The part of the target that the binder covered was a mixed surface: a greasy, partly aromatic patch beside a helix rich in arginine, with an acidic residue on a neighboring strand. The target was a DUF6950 domain-containing protein from Rhodobacterales, and the binder was a minibinder of 78 residues. Both the interfaces and their binding effects were predicted, by computing models of the complex and scoring them; nothing was measured.

Target sequence: MVMALVDQVYLRPFEWGHSDCCTRACDVFRALHGVDPMAPLRGRYDGPVGAARLIRSYGGWQAMCATLAARAGLIDGVAASGAALGLVQNGPRDFALGIAVAGGWALPVDCGVVIAPDVVNSWGLNG
Starting binder sequence: GNPPVETLDGPESEEELRNAIKDFAEEYNVEVDIDEALEKLKEKVDEVVGGKKEEAYVYFYIKDGKLEMEVESVSEAQ

The two are predicted to dock like this:
Amino acid sequence: MVMALVDQVYLRPFEWGHSDCCTRACDVFRALHGVDPMAPLRGRYDGPVGAARLIRSYGGWQAMCATLAARAGLIDGVAASGAALGLVQNGPRDFALGIAVAGGWALPVDCGVVIAPDVVNSWGLNG
Amino acid sequence: GNPPVETLDGPESEEELRNAIKDFAEEYNVEVDIDEALEKLKEKVDEVVGGKKEEAYVYFYIKDGKLEMEVESVSEAQ
């Protein structure tokens, strides 16, 4: 069930602020849990520079995601279960949000989904 | 994830700008003429700051398979 929803959401056409590496995981999270960490930011940027400005204004990717998760009332440091939300780092400046699934964290990629083994931070409704 | 984006803070030496372009292009496997890109970047930085005493943000990203570069002053970004 979770992977079917992930596949449906992650395959939508890419659009900054509406269907991107942050909003996609939060679409799934919202559908499953009724809580949307990205609610304050949806539609607030429309390109890569706008996204970069937002991330910088929070003090970086980790700070931004922690702030959004805290505002949404999420608990940090949760295990890869219960469709938890996780921040994956694939390079020095290459981050994305993923959803906990069997085998790790589901991330959007061009034309599909990849399962990452680890996250730098994770969040959920229950510890 | 999202298409790659890289941000550089403040004025950089020519060597630092060249290395940033080169590192971005290598990391994301983008074909680029480094010397040509550097000259364009230097022009963009000069347009934004010129001889002024302000810093600039430099953004790298990929559009249509090509390296794109944008520059904005720190004061305008805030």

On the target, Phe14, Trp16 and Cys21 formed the aromatic patch. Pro48, Val49, Ala52, Arg53 and Arg56 lay on helices, Asp94 on a strand and Arg93 in a loop. The starting binder set Asn2 and Pro3 on the patch, Glu6 against Arg93, and Tyr57, Tyr59, Tyr61, Glu70 and Glu72 along the helical face. Each mutant below was built on the incumbent, the best design so far, and replaced it only if its predicted binding was better.

The first mutant carried the swaps p.Asp23Glu, in the binder's first helix, and p.Asp33Ser, in a loop. Predicted binding was about the same, and the incumbent stayed. Neither residue had a steady contact with the target before or after. Glutamate kept the acid of aspartate on a longer side chain, while serine gave up a charge that had no partner on the target.

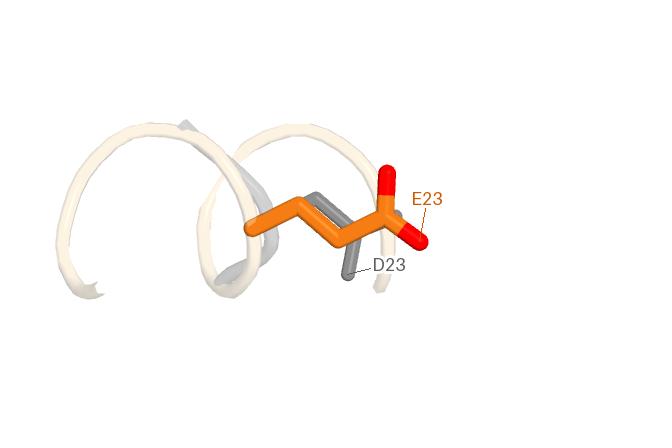
Close-up of p.Asp23Glu in the binder, with the old side chain in gray and the new one in orange; no target residue is close enough to be drawn. In every panel, a dashed line is a polar contact in that particular model; a bond that most other predictions lack is treated as absent in the text.

The next mutant combined p.Gly1Asn at the binder's first residue with p.Asp23Glu and p.Glu27His in the first helix. A gain was predicted, and it became the incumbent. Glu27 had only grazed the target's Pro92; His27 packed against Asp94 and hydrogen-bonded to it and to the backbone of Asn90. Removing an acid from beside acidic Asp94 probably helped. The binder also shifted, bringing its Tyr28 onto Asp94 but costing Asn2 its contacts with Phe14 and Trp16, so no single swap can be credited.

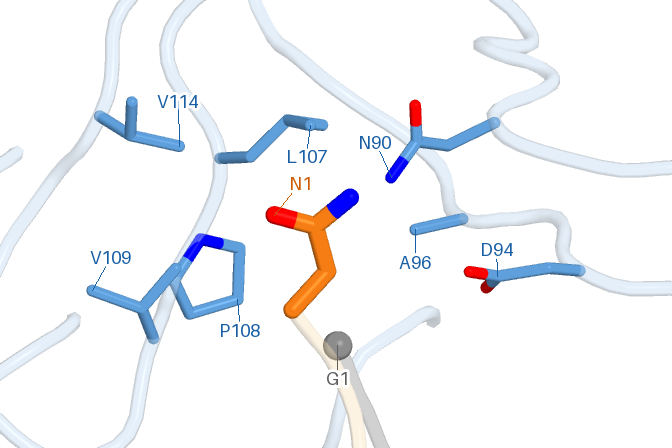
Close-up of p.Gly1Asn in the binder, with target residues including Asn90, Asp94, Ala96 and Pro108.

Four swaps followed together: p.Pro3Val in the N-terminal loop, p.His27Leu in the helix, and p.Tyr59Arg and p.Glu72Gln on neighboring strands. The mutant was predicted to weaken binding greatly, and the incumbent was kept. In the incumbent, Tyr59 packed on Val49 and Ala52 and hydrogen-bonded to Arg56, while Glu72 formed salt bridges with Arg53 and Arg56. The mutant could not be placed with confidence, so its own contacts are unknown. A likely problem was charge: Arg59 added a positive group, and Gln72 removed a negative one, beside two target arginines.

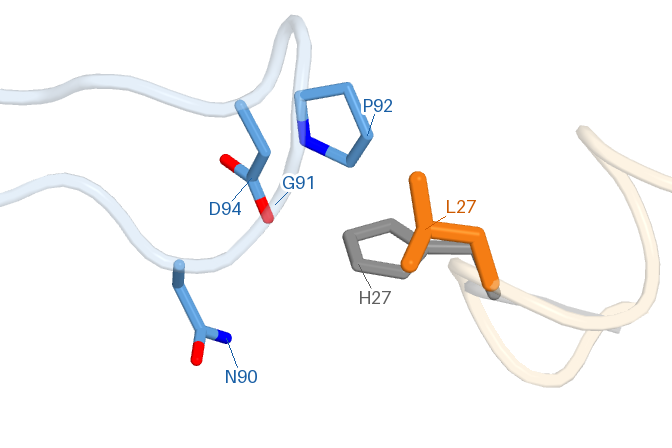
Close-up of p.His27Leu, with the mutant laid onto the incumbent's pose near the target's Asn90, Gly91, Pro92 and Asp94.

Another mutant changed the N-terminal loop with p.Asn1Tyr, p.Asn2Leu and p.Pro3Leu, and the second strand with p.Tyr61Lys. Predicted binding was far weaker, and the incumbent remained. Asn2 had packed on Cys21, and Tyr61 on Pro48 and Val49, while residues 1 and 3 made only light contact. No reliable placement emerged for the mutant. Lys61 would have put a charge where an aromatic ring had met nonpolar side chains, which may have contributed, though the four swaps cannot be separated.

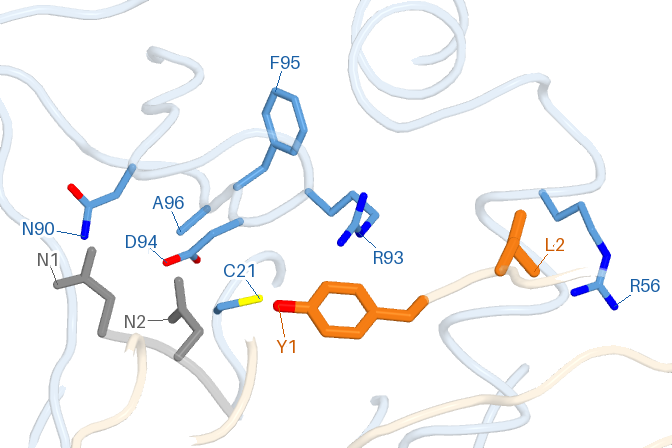
Close-up of p.Asn1Tyr and p.Asn2Leu, with the mutant laid onto the incumbent's pose near target residues including Cys21, Asn90, Arg93 and Asp94.

On adjacent binder strands, p.Thr7Tyr was paired with p.Ile62Thr. This mutant was predicted to boost binding by a large margin and became the incumbent. Thr7 had only brushed Arg56, whereas Tyr7 packed on it; residue 62 had no steady contact either way. An aromatic ring offers a broad face to an arginine side chain, a plausible source of the gain. Asn2 also regained Phe14 and Trp16, and the backbone of Asn1 hydrogen-bonded to that of Pro108. In exchange, His27 lost its bond to the Asn90 backbone and Glu72 its salt bridge with Arg56.

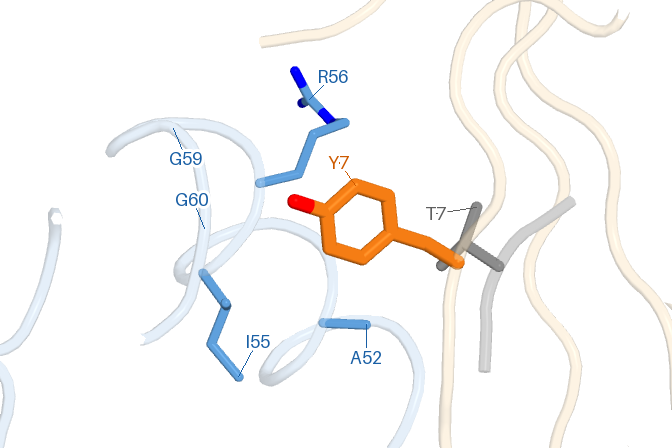
Close-up of p.Thr7Tyr in the binder beside the target's Ala52, Ile55, Arg56, Gly59 and Gly60.

The same strand was then altered by p.Glu6Leu and p.Tyr7Gln, along with p.Tyr28Leu in the helix. A large loss was predicted, and the incumbent held its place. Glu6 had formed a salt bridge with Arg93, Tyr7 had packed on Arg56, and Tyr28 had packed on Asp94. The mutant's pose was too uncertain to show what replaced them. Leucine could not answer the charge of Arg93, one probable reason among the three swaps.

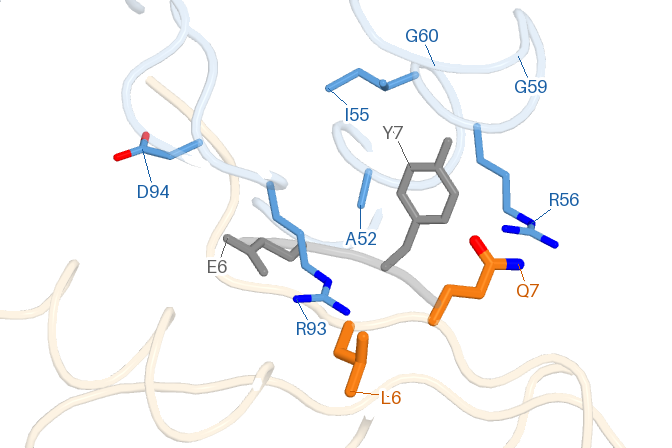
Close-up of p.Glu6Leu and p.Tyr7Gln in the binder, with target residues including Arg56, Arg93 and Asp94.

Next came p.Asn2Lys and p.Pro3Arg in the loop, p.Tyr7Trp in the first strand and p.Tyr57Asp in the second. The combination is computed to be unfavorable, and the incumbent was retained. Several new contacts looked attractive: Lys2 bridged to Asp94, Trp7 spread over Ala52, Ile55 and Arg56, and Asp57 bridged to Arg56. Arg3 still packed on Phe14 and Trp16. However, Asn2's packing on the aromatic patch and its hydrogen bond to the Cys21 backbone were gone, and the new charge pairs may not have repaid that.

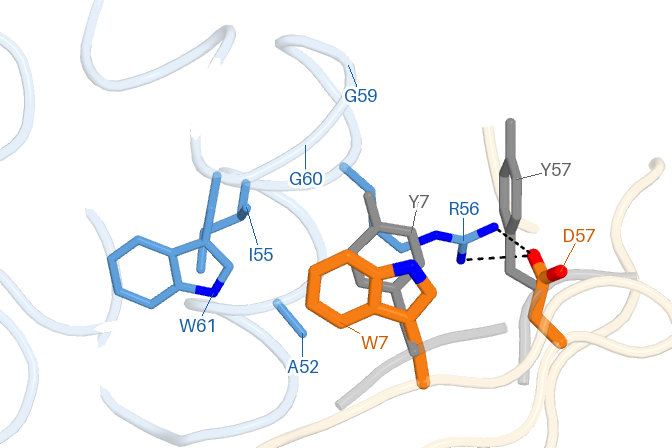
Close-up of p.Tyr7Trp and p.Tyr57Asp in the binder, with target residues including Ala52, Ile55 and Arg56.

A further mutant held p.Glu6Ser in the first strand with p.Glu23Met and p.Tyr28Ile in the helix. It was predicted to diminish binding severely, so the incumbent stood. Both glutamates had formed salt bridges with Arg93. Ser6 still packed there, but without charge, and Met23 turned to Pro92; Ile28 lost Tyr28's contact with Asp94. Leaving Arg93 without an acidic partner is the likeliest cost. New contacts from Tyr7 to Ile55 and the Gly60 backbone did not offset it.

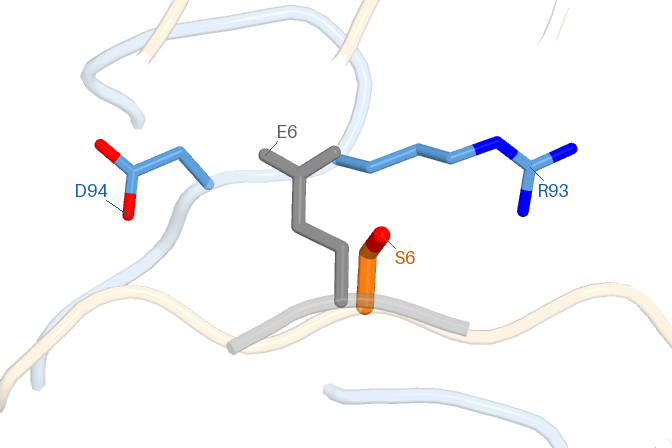
Close-up of p.Glu6Ser in the binder beside the target's Arg93 and Asp94.

The swaps p.Asn1Phe, p.Glu6Tyr, p.Leu8Met and p.Ala77Glu were made together, the last in the C-terminal loop. Predicted binding was weaker, and the incumbent was not replaced. Phe1 gained packing on Val88, Asn90, Ala96 and Leu107 and kept the backbone bond to Pro108. Tyr6 still packed on Arg93 but lost the salt bridge, which may have outweighed the added greasy contact. Asn2 also lost Phe14, while residues 8 and 77 had little contact before or after.

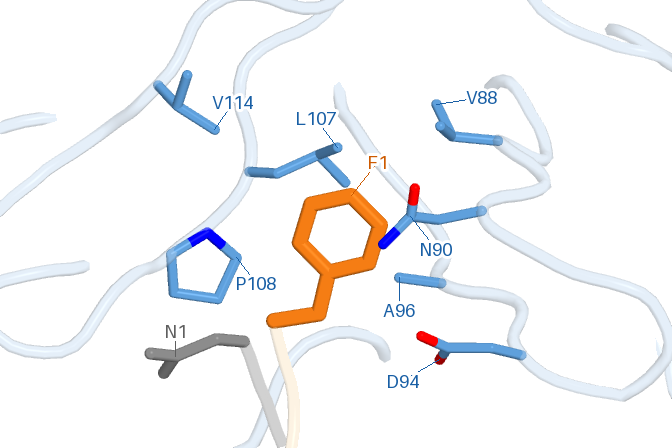
Close-up of p.Asn1Phe in the binder, with target residues including Val88, Asn90, Ala96, Leu107 and Pro108.

In the following mutant, p.Glu31Pro sat in a loop and p.Glu70Leu on the third strand. No real change in binding was predicted, and the incumbent continued. Residue 31 touched nothing steadily in either form. Leu70 packed on Val49 just as Glu70 had, suggesting that this contact relied on the side chain's bulk rather than its charge.

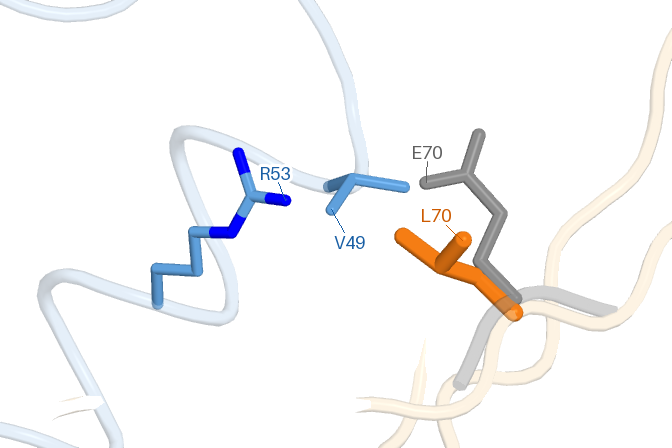
Close-up of p.Glu70Leu in the binder beside the target's Val49 and Arg53.

Three contact residues changed at once in p.Asn2Glu, p.Val5Tyr and p.Tyr59Leu. The result was a large predicted loss, and the incumbent was kept. Asn2 had served the aromatic patch and the Cys21 backbone, Val5 had packed on Trp16 and Pro48, and Tyr59 had combined packing with a hydrogen bond to Arg56. The mutant had no dependable pose. Leucine could pack but could not hydrogen-bond through its side chain, a possible part of the loss.

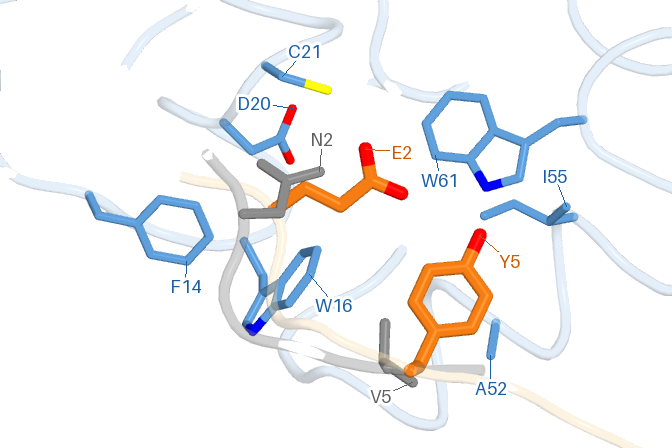
Close-up of p.Asn2Glu and p.Val5Tyr, with the mutant laid onto the incumbent's pose near target residues including Phe14, Trp16 and Cys21.

Four swaps away from the interface came next: p.Gly10Lys and p.Glu76Asp in loops, p.Leu17Met in the first helix and p.Val58Ile in the second strand. The set is computed to be favorable, and the mutant became the incumbent. None of these residues had a steady target contact before or after, so the contacts do not explain the gain or show which swap mattered.

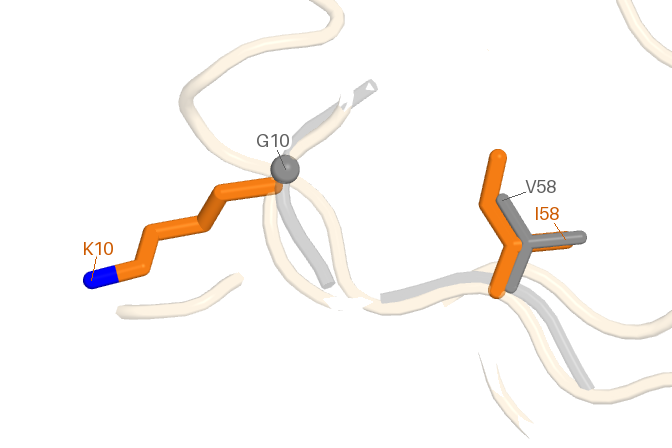
Close-up of p.Gly10Lys and p.Val58Ile in the binder; no target residue is close enough to be drawn.

The binder's second helix received p.Lys42Leu and p.Asp46Glu. Predicted binding fell steeply, and the incumbent was unchanged. Neither original residue had steadily touched the target, and the mutant could not be confidently placed. The contacts offer no explanation, although a residue outside the interface can still affect how a binder folds.

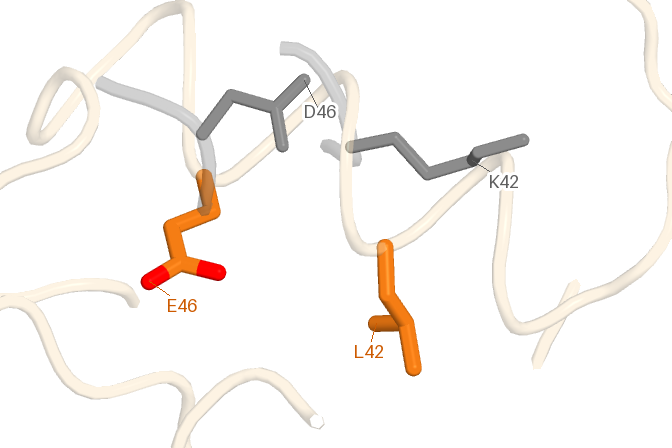
Close-up of p.Lys42Leu and p.Asp46Glu, with the mutant laid onto the incumbent's pose; no target residue is close enough to be drawn.

Then p.Glu70Leu returned, accompanied by p.Lys53Pro in a loop and p.Ala56Val on the second strand. Binding was predicted to be about level, leaving the incumbent in place. Residues 53 and 56 had no steady contact in either form. This time Leu70 only grazed Arg53 instead of packing on Val49, so that packing was probably a minor contribution.

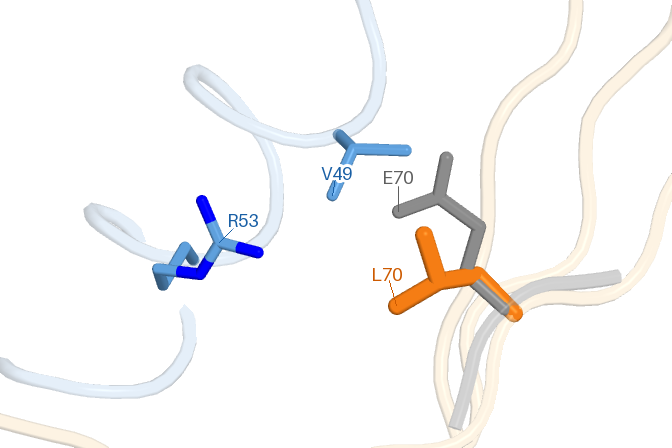
Close-up of p.Glu70Leu in the binder, made with p.Lys53Pro and p.Ala56Val, beside the target's Val49 and Arg53.

One mutant joined p.Asp9His, at the first strand, to p.Glu23Arg, in the first helix. It was predicted to weaken binding greatly, and the incumbent survived. Glu23 had formed a salt bridge with Arg93; Arg23 set like charge near like, the probable main fault. Asp9 had only skimmed Arg56, and His9 had no steady contact. Tyr57 lost its hydrogen bond to Arg56, while a regained salt bridge between Glu72 and Arg56 was not enough to compensate.

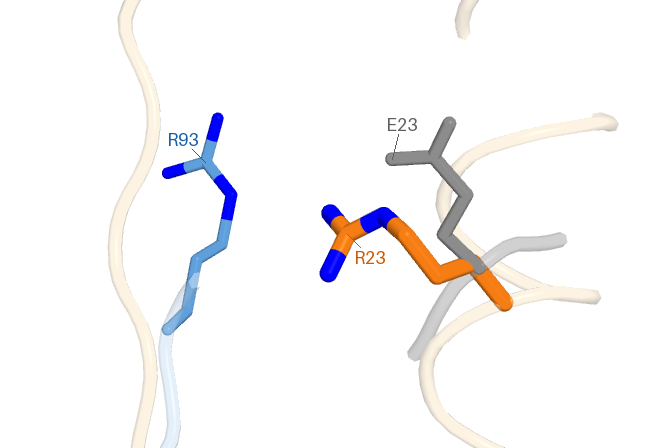
Close-up of p.Glu23Arg in the binder beside the target's Arg93.

The last mutant brought p.Val5Arg and p.Leu8Ala on the first strand and p.Tyr59Ile on the second. A large loss was predicted, and the incumbent was retained. Arg5 formed a salt bridge with Asp94 but gave up Val5's packing on Trp16 and Pro48. Ile59 packed on Pro48, without Tyr59's contacts to Val49, Ala52, Arg53 and Arg56. The binder shifted, and Asn2 lost Trp16 and the Cys21 backbone. Swapping a small nonpolar side chain for a charged one on a greasy surface may have driven the change, but Tyr59 was lost as well.

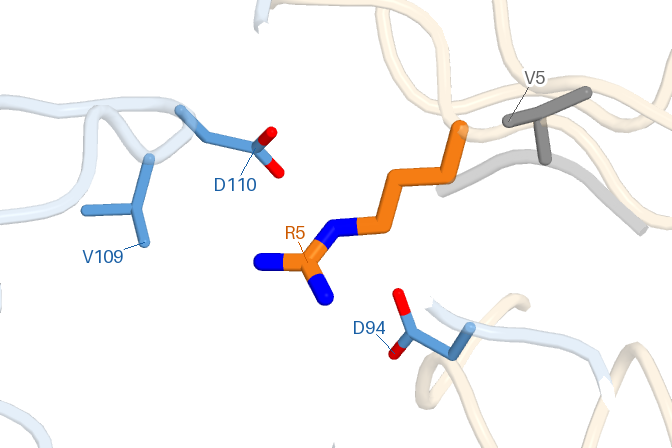
Close-up of p.Val5Arg, with the old binder laid onto the new pose, near the target's Asp94, Val109 and Asp110.

The overall best was therefore the mutant that added p.Gly10Lys, p.Leu17Met, p.Val58Ile and p.Glu76Asp, and its predicted binding was far stronger than that of the starting design.

Final binder sequence: NNPPVEYLDKPESEEEMRNAIKEFAEHYNVEVDIDEALEKLKEKVDEVVGGKKEEAYIYFYTKDGKLEMEVESVSDAQ

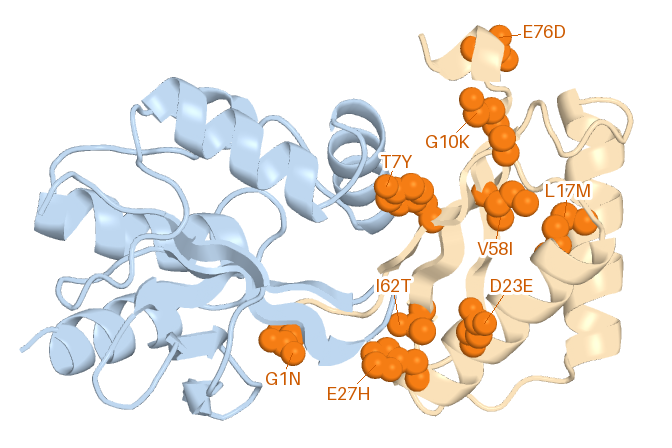
The whole final complex, with the target in pale blue, the binder in pale orange, and the side chains that differ from the start shown as orange spheres.

For this target, the predictions favored a binder that matched each part of the surface in kind. At the aromatic patch, they favored compact Asn2 and Pro3 with nonpolar Val5 beside them; every replacement tried at these positions belonged to a losing group. Near Arg93, they favored acids at 6 and 23: leucine, serine and tyrosine at 6, and methionine and arginine at 23, all came with losses. Along the arginine-bearing helix, they favored tyrosines at 7, 57, 59 and 61, with Glu72 facing Arg53. Position 70 was tolerant, accepting glutamate or leucine. His27 beside Asp94 arrived with a gain, but new positive charges reaching Asp94 from positions 2 and 5 did not rescue their mutants.

What to avoid, on this evidence, was positive charge near the target's arginines, charge in place of greasy packing, and the loss of acids facing Arg93. Most of these swaps were tested in groups, so the lessons for single positions remain tentative. Residues away from the interface also deserved care, since changes there accompanied both a gain and a large loss that the contacts could not explain.